Interviewer: How does a nanobody grip a loop that offers aromatic rings and backbone hydrogen bonds, with charged side chains on either side? That is the problem posed by this site on a bacterial DUF3303 domain-containing protein.

The target sequence is: MAKYIVEVYHSPDKIECLRTIQIFLSSGSHFLTHADWGCLDGEHKAWFIMDVDRKEEALRIVPSFYRKNTKIIKLSRFNLQEVENLLKQHEI

The starting nanobody is: QVQLQESGGGLVQAGGSLRLSCAASGRISSIAAVGWFRQAPGKEREFVAAILWSGGNTYDADSVKGRFAISRDNAKNTVYLQMNSLKPEDTAVYYCAAGKIVFDADSESEYDYWGQGTQVTVSS

Structure prediction before any mutation:
């Protein structure tokens, strides 16, 4: 299991944006219905985070028509000690 | 409430091209997506490609990716399937389908309206 952020781009057109939101909210998916949207701030994207074994599993949550317009990024979390240890290995 | 009529099928040699048309009539404003499915003799019907009616986003089956292109002309209420580099295994009856809300483009159960089909035959 790994943590992924899913970023879905949608049209800046007002009606197309509303139709995209409608599709997400009409789904049976917890992730799609709880997605966060940037439309009102001029970022025509939706985001949600999920824990899955592979990127392909995250992509399948996205409605088919938006999959070409989706980025999926595997997230990492660091702590200060890990970073400091890595810097010592590189004499920094 | 929505009628779909396919056209443009026919006989073509392998490596050739055809363009299928799907003309929609009736309560078209209720349609969100249009898709193409095909059925070869003795096989189950399979998904080919689909397009969002107003947004134009597309989704293609892996078997036709790079060879087929779906497009629309909303002024004519028509969806097109451009089929290039045709192979004998593309021989099938091609059906146009429309859905009011479609989440999984390749799921037949999400399409509410279906055309009668048009035959495409690819000779080797």
């Amino acid at each position: 299991m790994a943590k992924y952020i899913v970023e879905v781009y949608h049209s800046p057109d007002k009606i197309e944006c509303l139709r995209t939101i409608q599709i997400f909210l009409s789904s049976g998916s917890h992730f799609l219905t709880h997605a966060d949207w940037g439309c009102l701030d001029g970022e025509h994207k939706a985001w949600f985070i999920m824990d899955v074994d592979r990127k392909e599993e995250a992509l399948r949550i996205v409605p088919s028509f938006y999959r070409k317009n989706t980025k999926i990024i595997k997230l990492s979390r660091f702590n200060l000690q890990e970073v400091e240890n890595l810097l010592k290995q590189h004499e920094i | 409430q929505v009628q779909l009529q396919e056209s443009g099928g026919g006989l073509v040699q392998a490596g050739g091209s055809l363009r299928l048309s799907c003309a929609a009539s009736g309560r078209i404003s209720s349609i969100a997506a249009v898709g193409w499915f095909r059925q070869a003799p003795g096989k189950e019907r399979e998904f080919v490609a689909a397009i969002l009616w107003s947004g134009g986003n597309t989704y293609d089956a892996d078997s036709v990716k790079g060879r087929f292109a779906i497009s629309r002309d909303n002024a004519k209420n028509t969806v097109y399937l451009q089929m290039n580099s045709l192979k004998p295994e593309d021989t099938a009856v091609y059906y146009c389908a429309a859905g009011k809300i479609v989440f999984d483009a390749d799921s037949e159960s999400e399409y509410d309206y279906w055309g009668q089909g048009t035959q495409v035959t690819v000779s080797s």

Designer: Every structure and outcome here is a computed prediction, with nothing measured. Numbering runs sequentially along each chain, not by an antibody scheme.

At the start, binder residues Ala33, Ala50, Leu52, Asn57, Val102 and Ala105 gather around target Phe65. In CDR3, binder Phe103 and Ala105 use their backbones to hydrogen-bond with target Ser64. Polar contacts also reach target Glu16, Arg67 and Lys68.

Interviewer: What happens with K100T+A105I?

Designer: Both mutations lie in CDR3. Binder Lys100 has no consistent target partner, while Ala105 rests against target Phe65 and bonds to Ser64. The modelled interaction gets much weaker, and the variant cannot be placed reliably on the target. A branched isoleucine may crowd a space suited to a methyl group, but the two mutations cannot be judged separately.

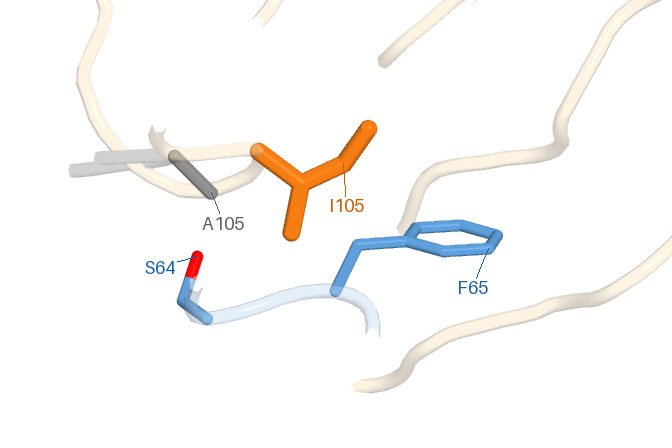
A105I beside target Ser64 and Phe65, with the old side chain gray, the new one orange and target residues blue. The close-ups each come from a single predicted structure, whose polar contacts are dashed; the text follows the consensus of the predictions, so the two can differ.

Interviewer: And T58W, in CDR2?

Designer: Binder Thr58 hydrogen-bonds to target Lys68. The variant comes out about level in the prediction, so the starting design stays. Tryptophan lies against the same lysine, and binder Ser54 gains packing with target Glu16. The added surface contact may simply offset the lost hydrogen bond.

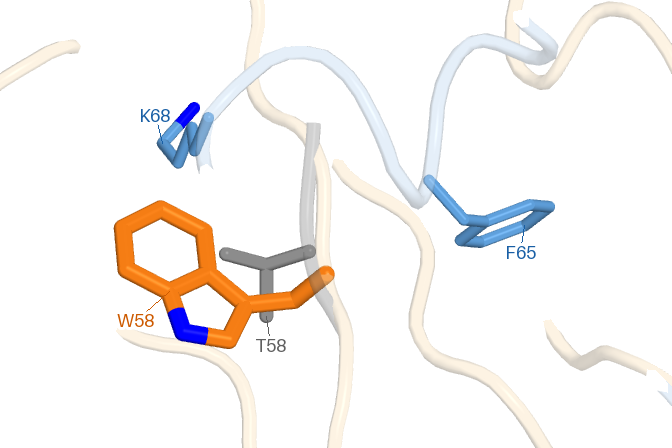
T58W with target Phe65 and Lys68.

Interviewer: What does A32P do?

Designer: Binder Ala32, in CDR1, makes no lasting contact with the target. Proline is expected to help, and this variant becomes the current lead. Its ring meets target Arg19, the backbone of binder Ser29 bonds to that arginine, and binder Ser54 packs against target Glu16. Proline restricts backbone rotation, so it may hold CDR1 in a shape that suits the target helix.

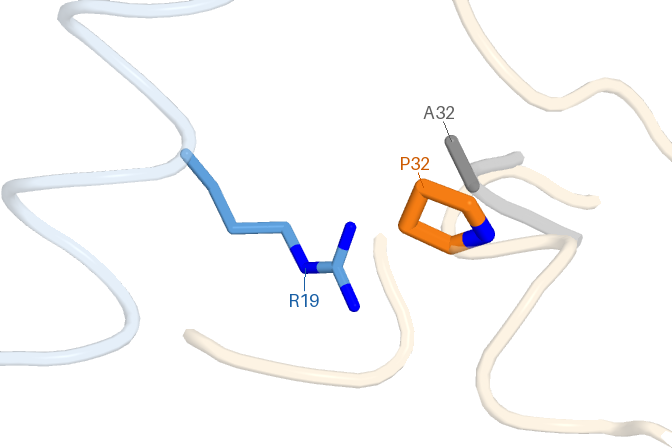
A32P next to target Arg19.

Interviewer: How does I51W fare?

Designer: Binder Ile51, in CDR2, only grazes target Phe65. The modelled interface deteriorates sharply. No dependable binding arrangement emerges, so there are no new contacts to interpret. Perhaps the rigid indole disturbs the neighbouring binder residues Ala50 and Leu52, which both touch that target ring.

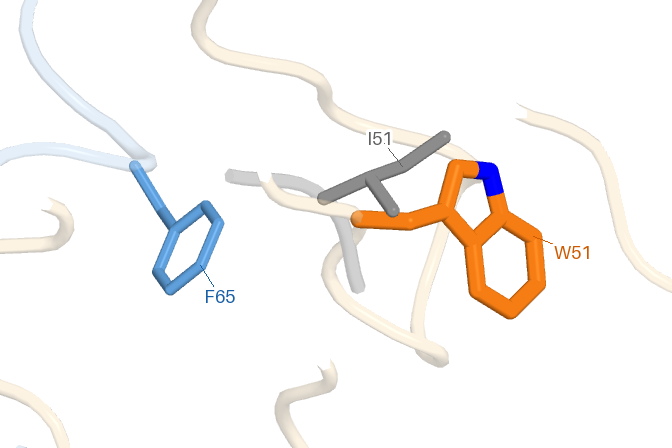
I51W near target Phe65.

Interviewer: What about A105P?

Designer: This replaces the binder alanine that touches target Phe65 and bonds through its backbone to target Ser64. The variant comes out far behind in the prediction, with no reliable placement. Proline lacks an amide hydrogen and constrains the loop, either of which could disrupt that bond. Both substitutions here are consistent with a need for a small residue with an ordinary backbone, though only this one is isolated.

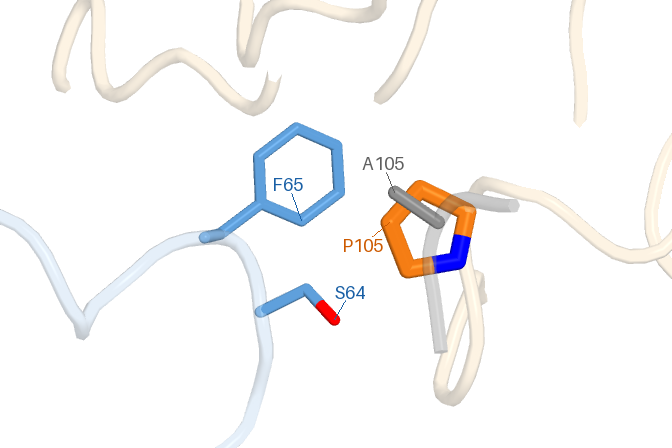
A105P with target Ser64 and Phe65.

Interviewer: Where does F103I+D106E lead?

Designer: In the current lead, binder Phe103 lies against target Ser27, Leu32 and Pro63, with backbone bonds to Ser64. Binder Asp106 has no regular partner. The modelled interface improves, and both CDR3 mutations are carried forward with A32P.

Ile103 gives up target Leu32 but keeps the other contacts, Glu106 remains unengaged, and binder Tyr59 gains a hydrogen bond to target Arg67. A more compact hydrophobic side chain may let the loop settle better, but neither mutation can take the credit alone.

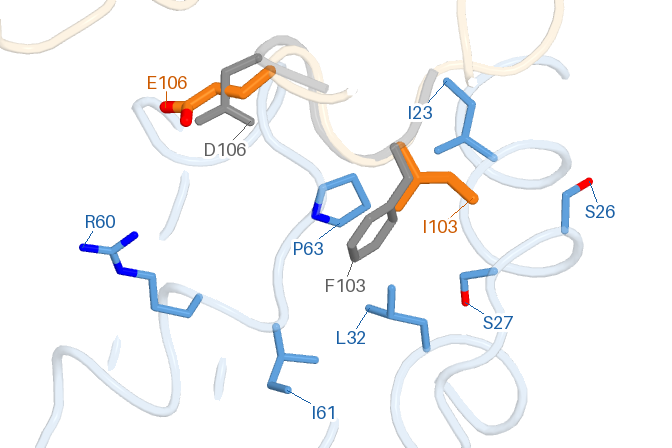
F103I+D106E with target Ile23, Ser26, Ser27, Leu32, Arg60, Ile61 and Pro63.

Interviewer: And the pair S29N+N57T?

Designer: Binder Ser29 bonds through its backbone to target Arg19. Binder Asn57, in CDR2, both touches target Phe65 and hydrogen-bonds to its backbone. Together the mutations are expected to hurt.

Asn29 preserves the Arg19 bond, but Thr57 keeps only the packing. Binder Asp60 also loses its salt bridge to target Lys68, although binder Thr58 gains a backbone bond there and Tyr59 reaches target Phe65. Threonine may be too short to replace asparagine's amide, though the pairing leaves that uncertain.

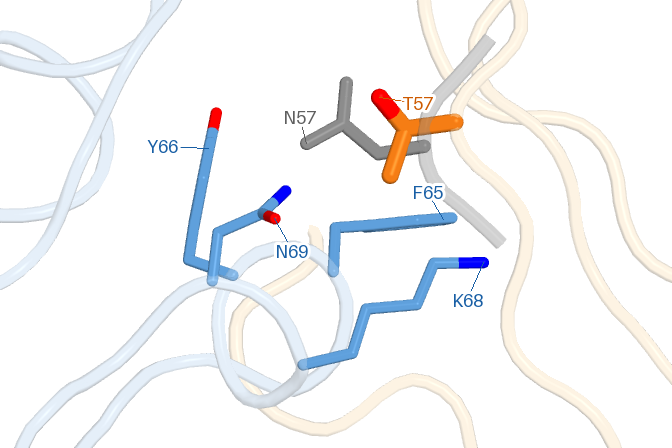
N57T among target Phe65, Tyr66, Lys68 and Asn69.

Interviewer: What comes of L52Y?

Designer: Binder Leu52 is part of the CDR2 surface against target Phe65. With tyrosine, the modelled interaction gets weaker. The new ring reaches target Arg19 and Ile23 as well as Phe65, but binder Gly55 loses its backbone bond to target Glu16. Accommodating the ring may shift CDR2, so touching more residues need not mean fitting better.

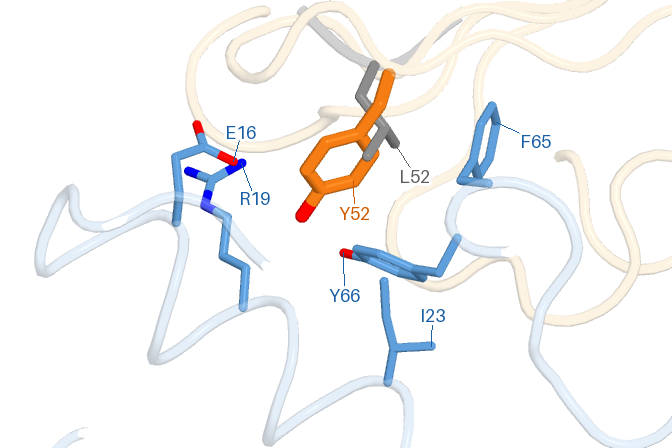
L52Y with target Glu16, Arg19, Ile23, Phe65 and Tyr66.

Interviewer: How about S54N, further along that loop?

Designer: Binder Ser54 sits against target Glu16. The prediction is essentially unchanged, and serine stays. Asparagine makes the same contact, while binder Ile101 picks up target Ser26. Either small polar side chain seems acceptable beside the glutamate.

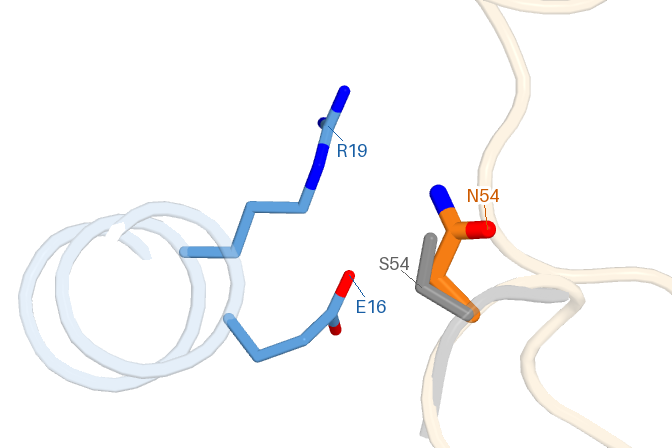
S54N beside target Glu16 and Arg19.

Interviewer: What is the result of S29R+V102Q?

Designer: Binder Ser29 supplies the CDR1 backbone bond to target Arg19, and Val102 presses on target Phe65 from CDR3. The modelled interface deteriorates badly. Arg29 has no stable contact, and Gln102 merely brushes target Ile23, Ser26 and Pro63. Binder Ile101 shifts from target Gln22 to Phe65. A polar amide may suit the aromatic patch poorly, and the new arginine may be repelled by target Arg19. Either could contribute.

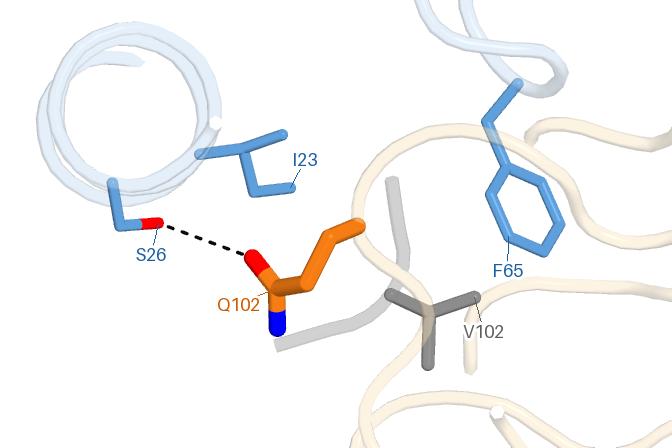
V102Q with target Ile23, Ser26 and Phe65.

Interviewer: And Y59H+V102P?

Designer: Binder Tyr59, in CDR2, touches target Ser64 and hydrogen-bonds to Arg67, while binder Val102 meets target Phe65. This variant comes out behind in the prediction. His59 retains the Ser64 contact without the arginine bond, and Pro102 still meets Phe65. Binder Ile103 loses target Pro63, and binder Ile101 trades target Gln22 for Arg19 and Ile23. Histidine's shorter reach, a reshaped CDR3, or both may be responsible.

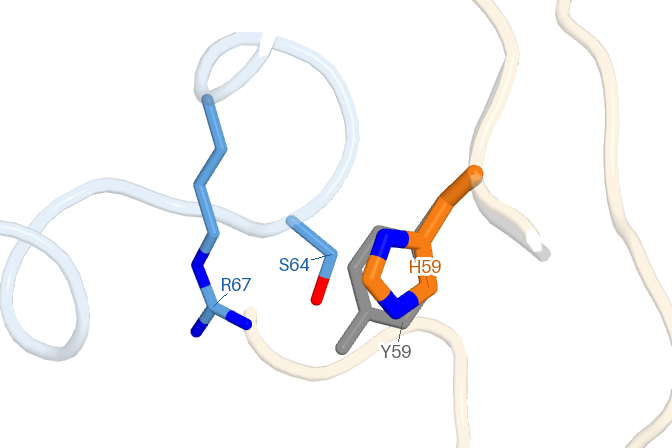
Y59H beside target Ser64 and Arg67.

Interviewer: What does I51Y give?

Designer: Binder Ile51 still has only glancing contact with target Phe65. Tyrosine is expected to hurt. It scarcely touches that ring either, and binder Leu52 gains contact with target Tyr66, so the contacts do not explain the decline. As with tryptophan, a rigid aromatic group may fit poorly within the nanobody here.

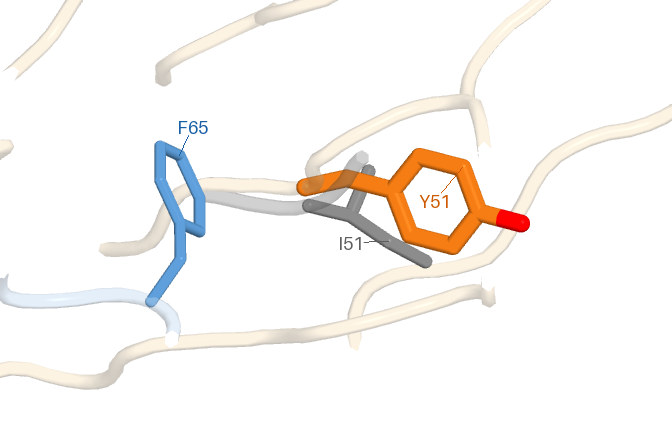
I51Y near target Phe65.

Interviewer: What happens with D104Y, in CDR3?

Designer: Binder Asp104 forms a salt bridge with target Arg67 in the starting design, but in the current lead it just skims target Ser64. The modelled interaction gets stronger, and D104Y is kept.

Tyr104 lies against target Ile61 and Pro63 and hydrogen-bonds to the Ile61 backbone. Binder Glu106 now bonds to target Ser64 and forms a salt bridge with Arg67, although binder Asp60 loses its bridge to target Lys68. Tyrosine probably makes use of an underused position, and removing aspartate's charge may favor the nearby glutamate's pairing.

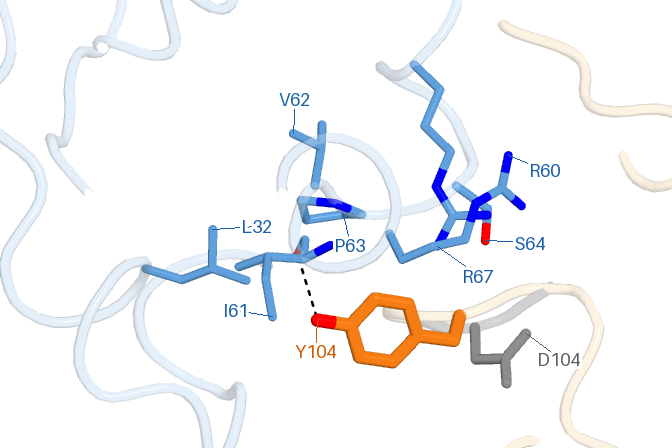
D104Y with target Leu32, Arg60, Ile61, Val62, Pro63, Ser64 and Arg67.

Interviewer: How does I51R compare with that lead?

Designer: Binder Ile51 remains at the very edge of target Phe65. The modelled interaction holds about steady, and the mutation is not adopted. Arginine makes equally little contact. Binder Asn57 gains target Tyr66, while binder Gly55 loses its bond to target Glu16. Arginine is large but flexible, which suggests that shape matters more than size alone at this position.

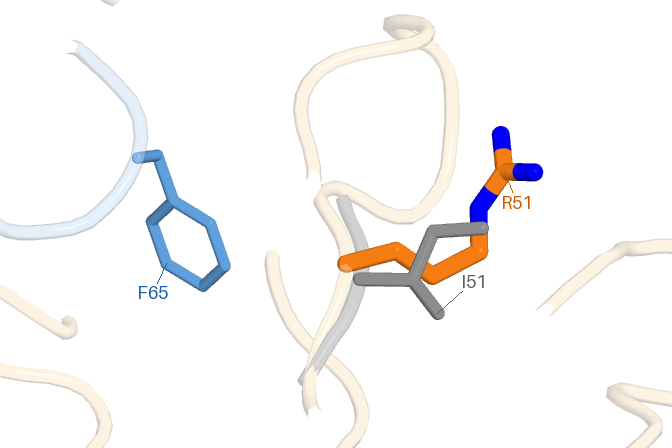
I51R near target Phe65.

Interviewer: And Y104F?

Designer: Binder Tyr104 contacts target Ile61 and Pro63 and bonds to the Ile61 backbone. Phenylalanine, which differs only in lacking the hydroxyl, comes out behind in the prediction. The bond is gone, and the ring makes only faint contact with target Arg60 through Ser64 and with Arg67. The hydroxyl likely anchors the ring where it can pack.

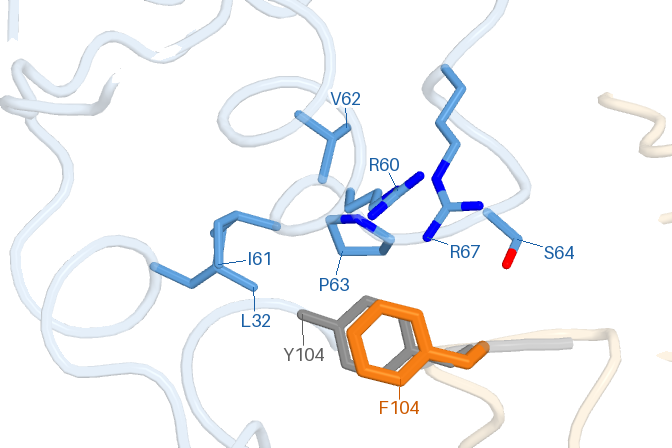
Y104F with target Leu32, Arg60 through Ser64, and Arg67.

Interviewer: What about I51R+G56N?

Designer: In CDR2, binder Ile51 hardly reaches target Phe65, and binder Gly56 has no persistent partner. The modelled interface is about as good as before, so the current lead stands. Neither new side chain engages the target any further. Binder Ser54 and Gly55 lose their hydrogen bonds to target Glu16, while binder Asn57 and Ile103 gain packing with target Tyr66 and Ser26, respectively. These changes may roughly cancel.

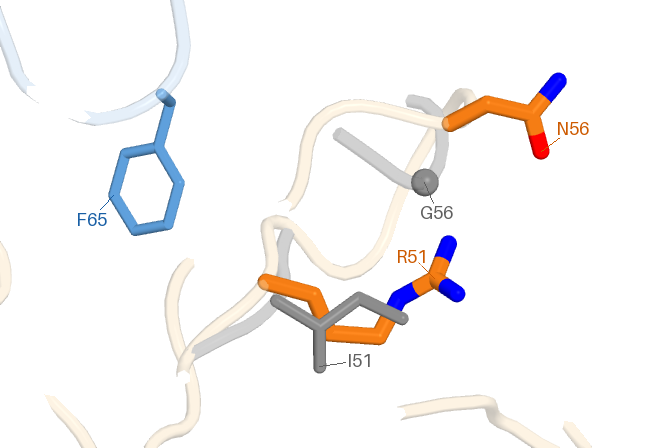
I51R+G56N with target Phe65.

Interviewer: Which design is best overall?

Designer: The one carrying A32P+F103I+D104Y+D106E. It comes out far ahead of the start in the prediction, with a confidently modelled interface.

Its sequence is: QVQLQESGGGLVQAGGSLRLSCAASGRISSIPAVGWFRQAPGKEREFVAAILWSGGNTYDADSVKGRFAISRDNAKNTVYLQMNSLKPEDTAVYYCAAGKIVIYAESESEYDYWGQGTQVTVSS

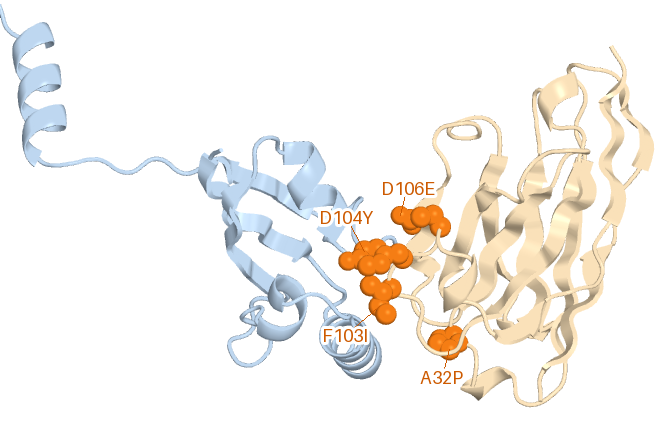
The whole final complex, with the target pale blue, the binder pale orange and side chains that differ from the start as orange spheres.

Interviewer: So what does this target want from a binder?

Designer: The predictions favor compact nonpolar side chains around target Phe65, supplied by binder Ala33, Ala50, Leu52, Val102 and Ala105, with Asn57 reaching the target backbone. They also favor a CDR3 whose backbone bonds to target Ser64 from positions 103 and 105. Binder Ile103 packs between target Ile23, Ser27 and Pro63, and position 104 does best with tyrosine, whose hydroxyl can reach the backbone of target Ile61.

Around that core, the favored design places binder Pro32 against target Arg19 and offers Tyr59 and Glu106 as polar partners for target Arg67. Binder positions 54 and 58, facing target Glu16 and Lys68, appear more forgiving.

The predictions argue against aromatic rings at binder positions 51 and 52, proline at 105, and removing the hydroxyl at 104. Less certainly, because the evidence comes from paired mutations, they discourage extra bulk at 105, a polar side chain at 102, and shorter side chains that give up the hydrogen bonds at 57 and 59.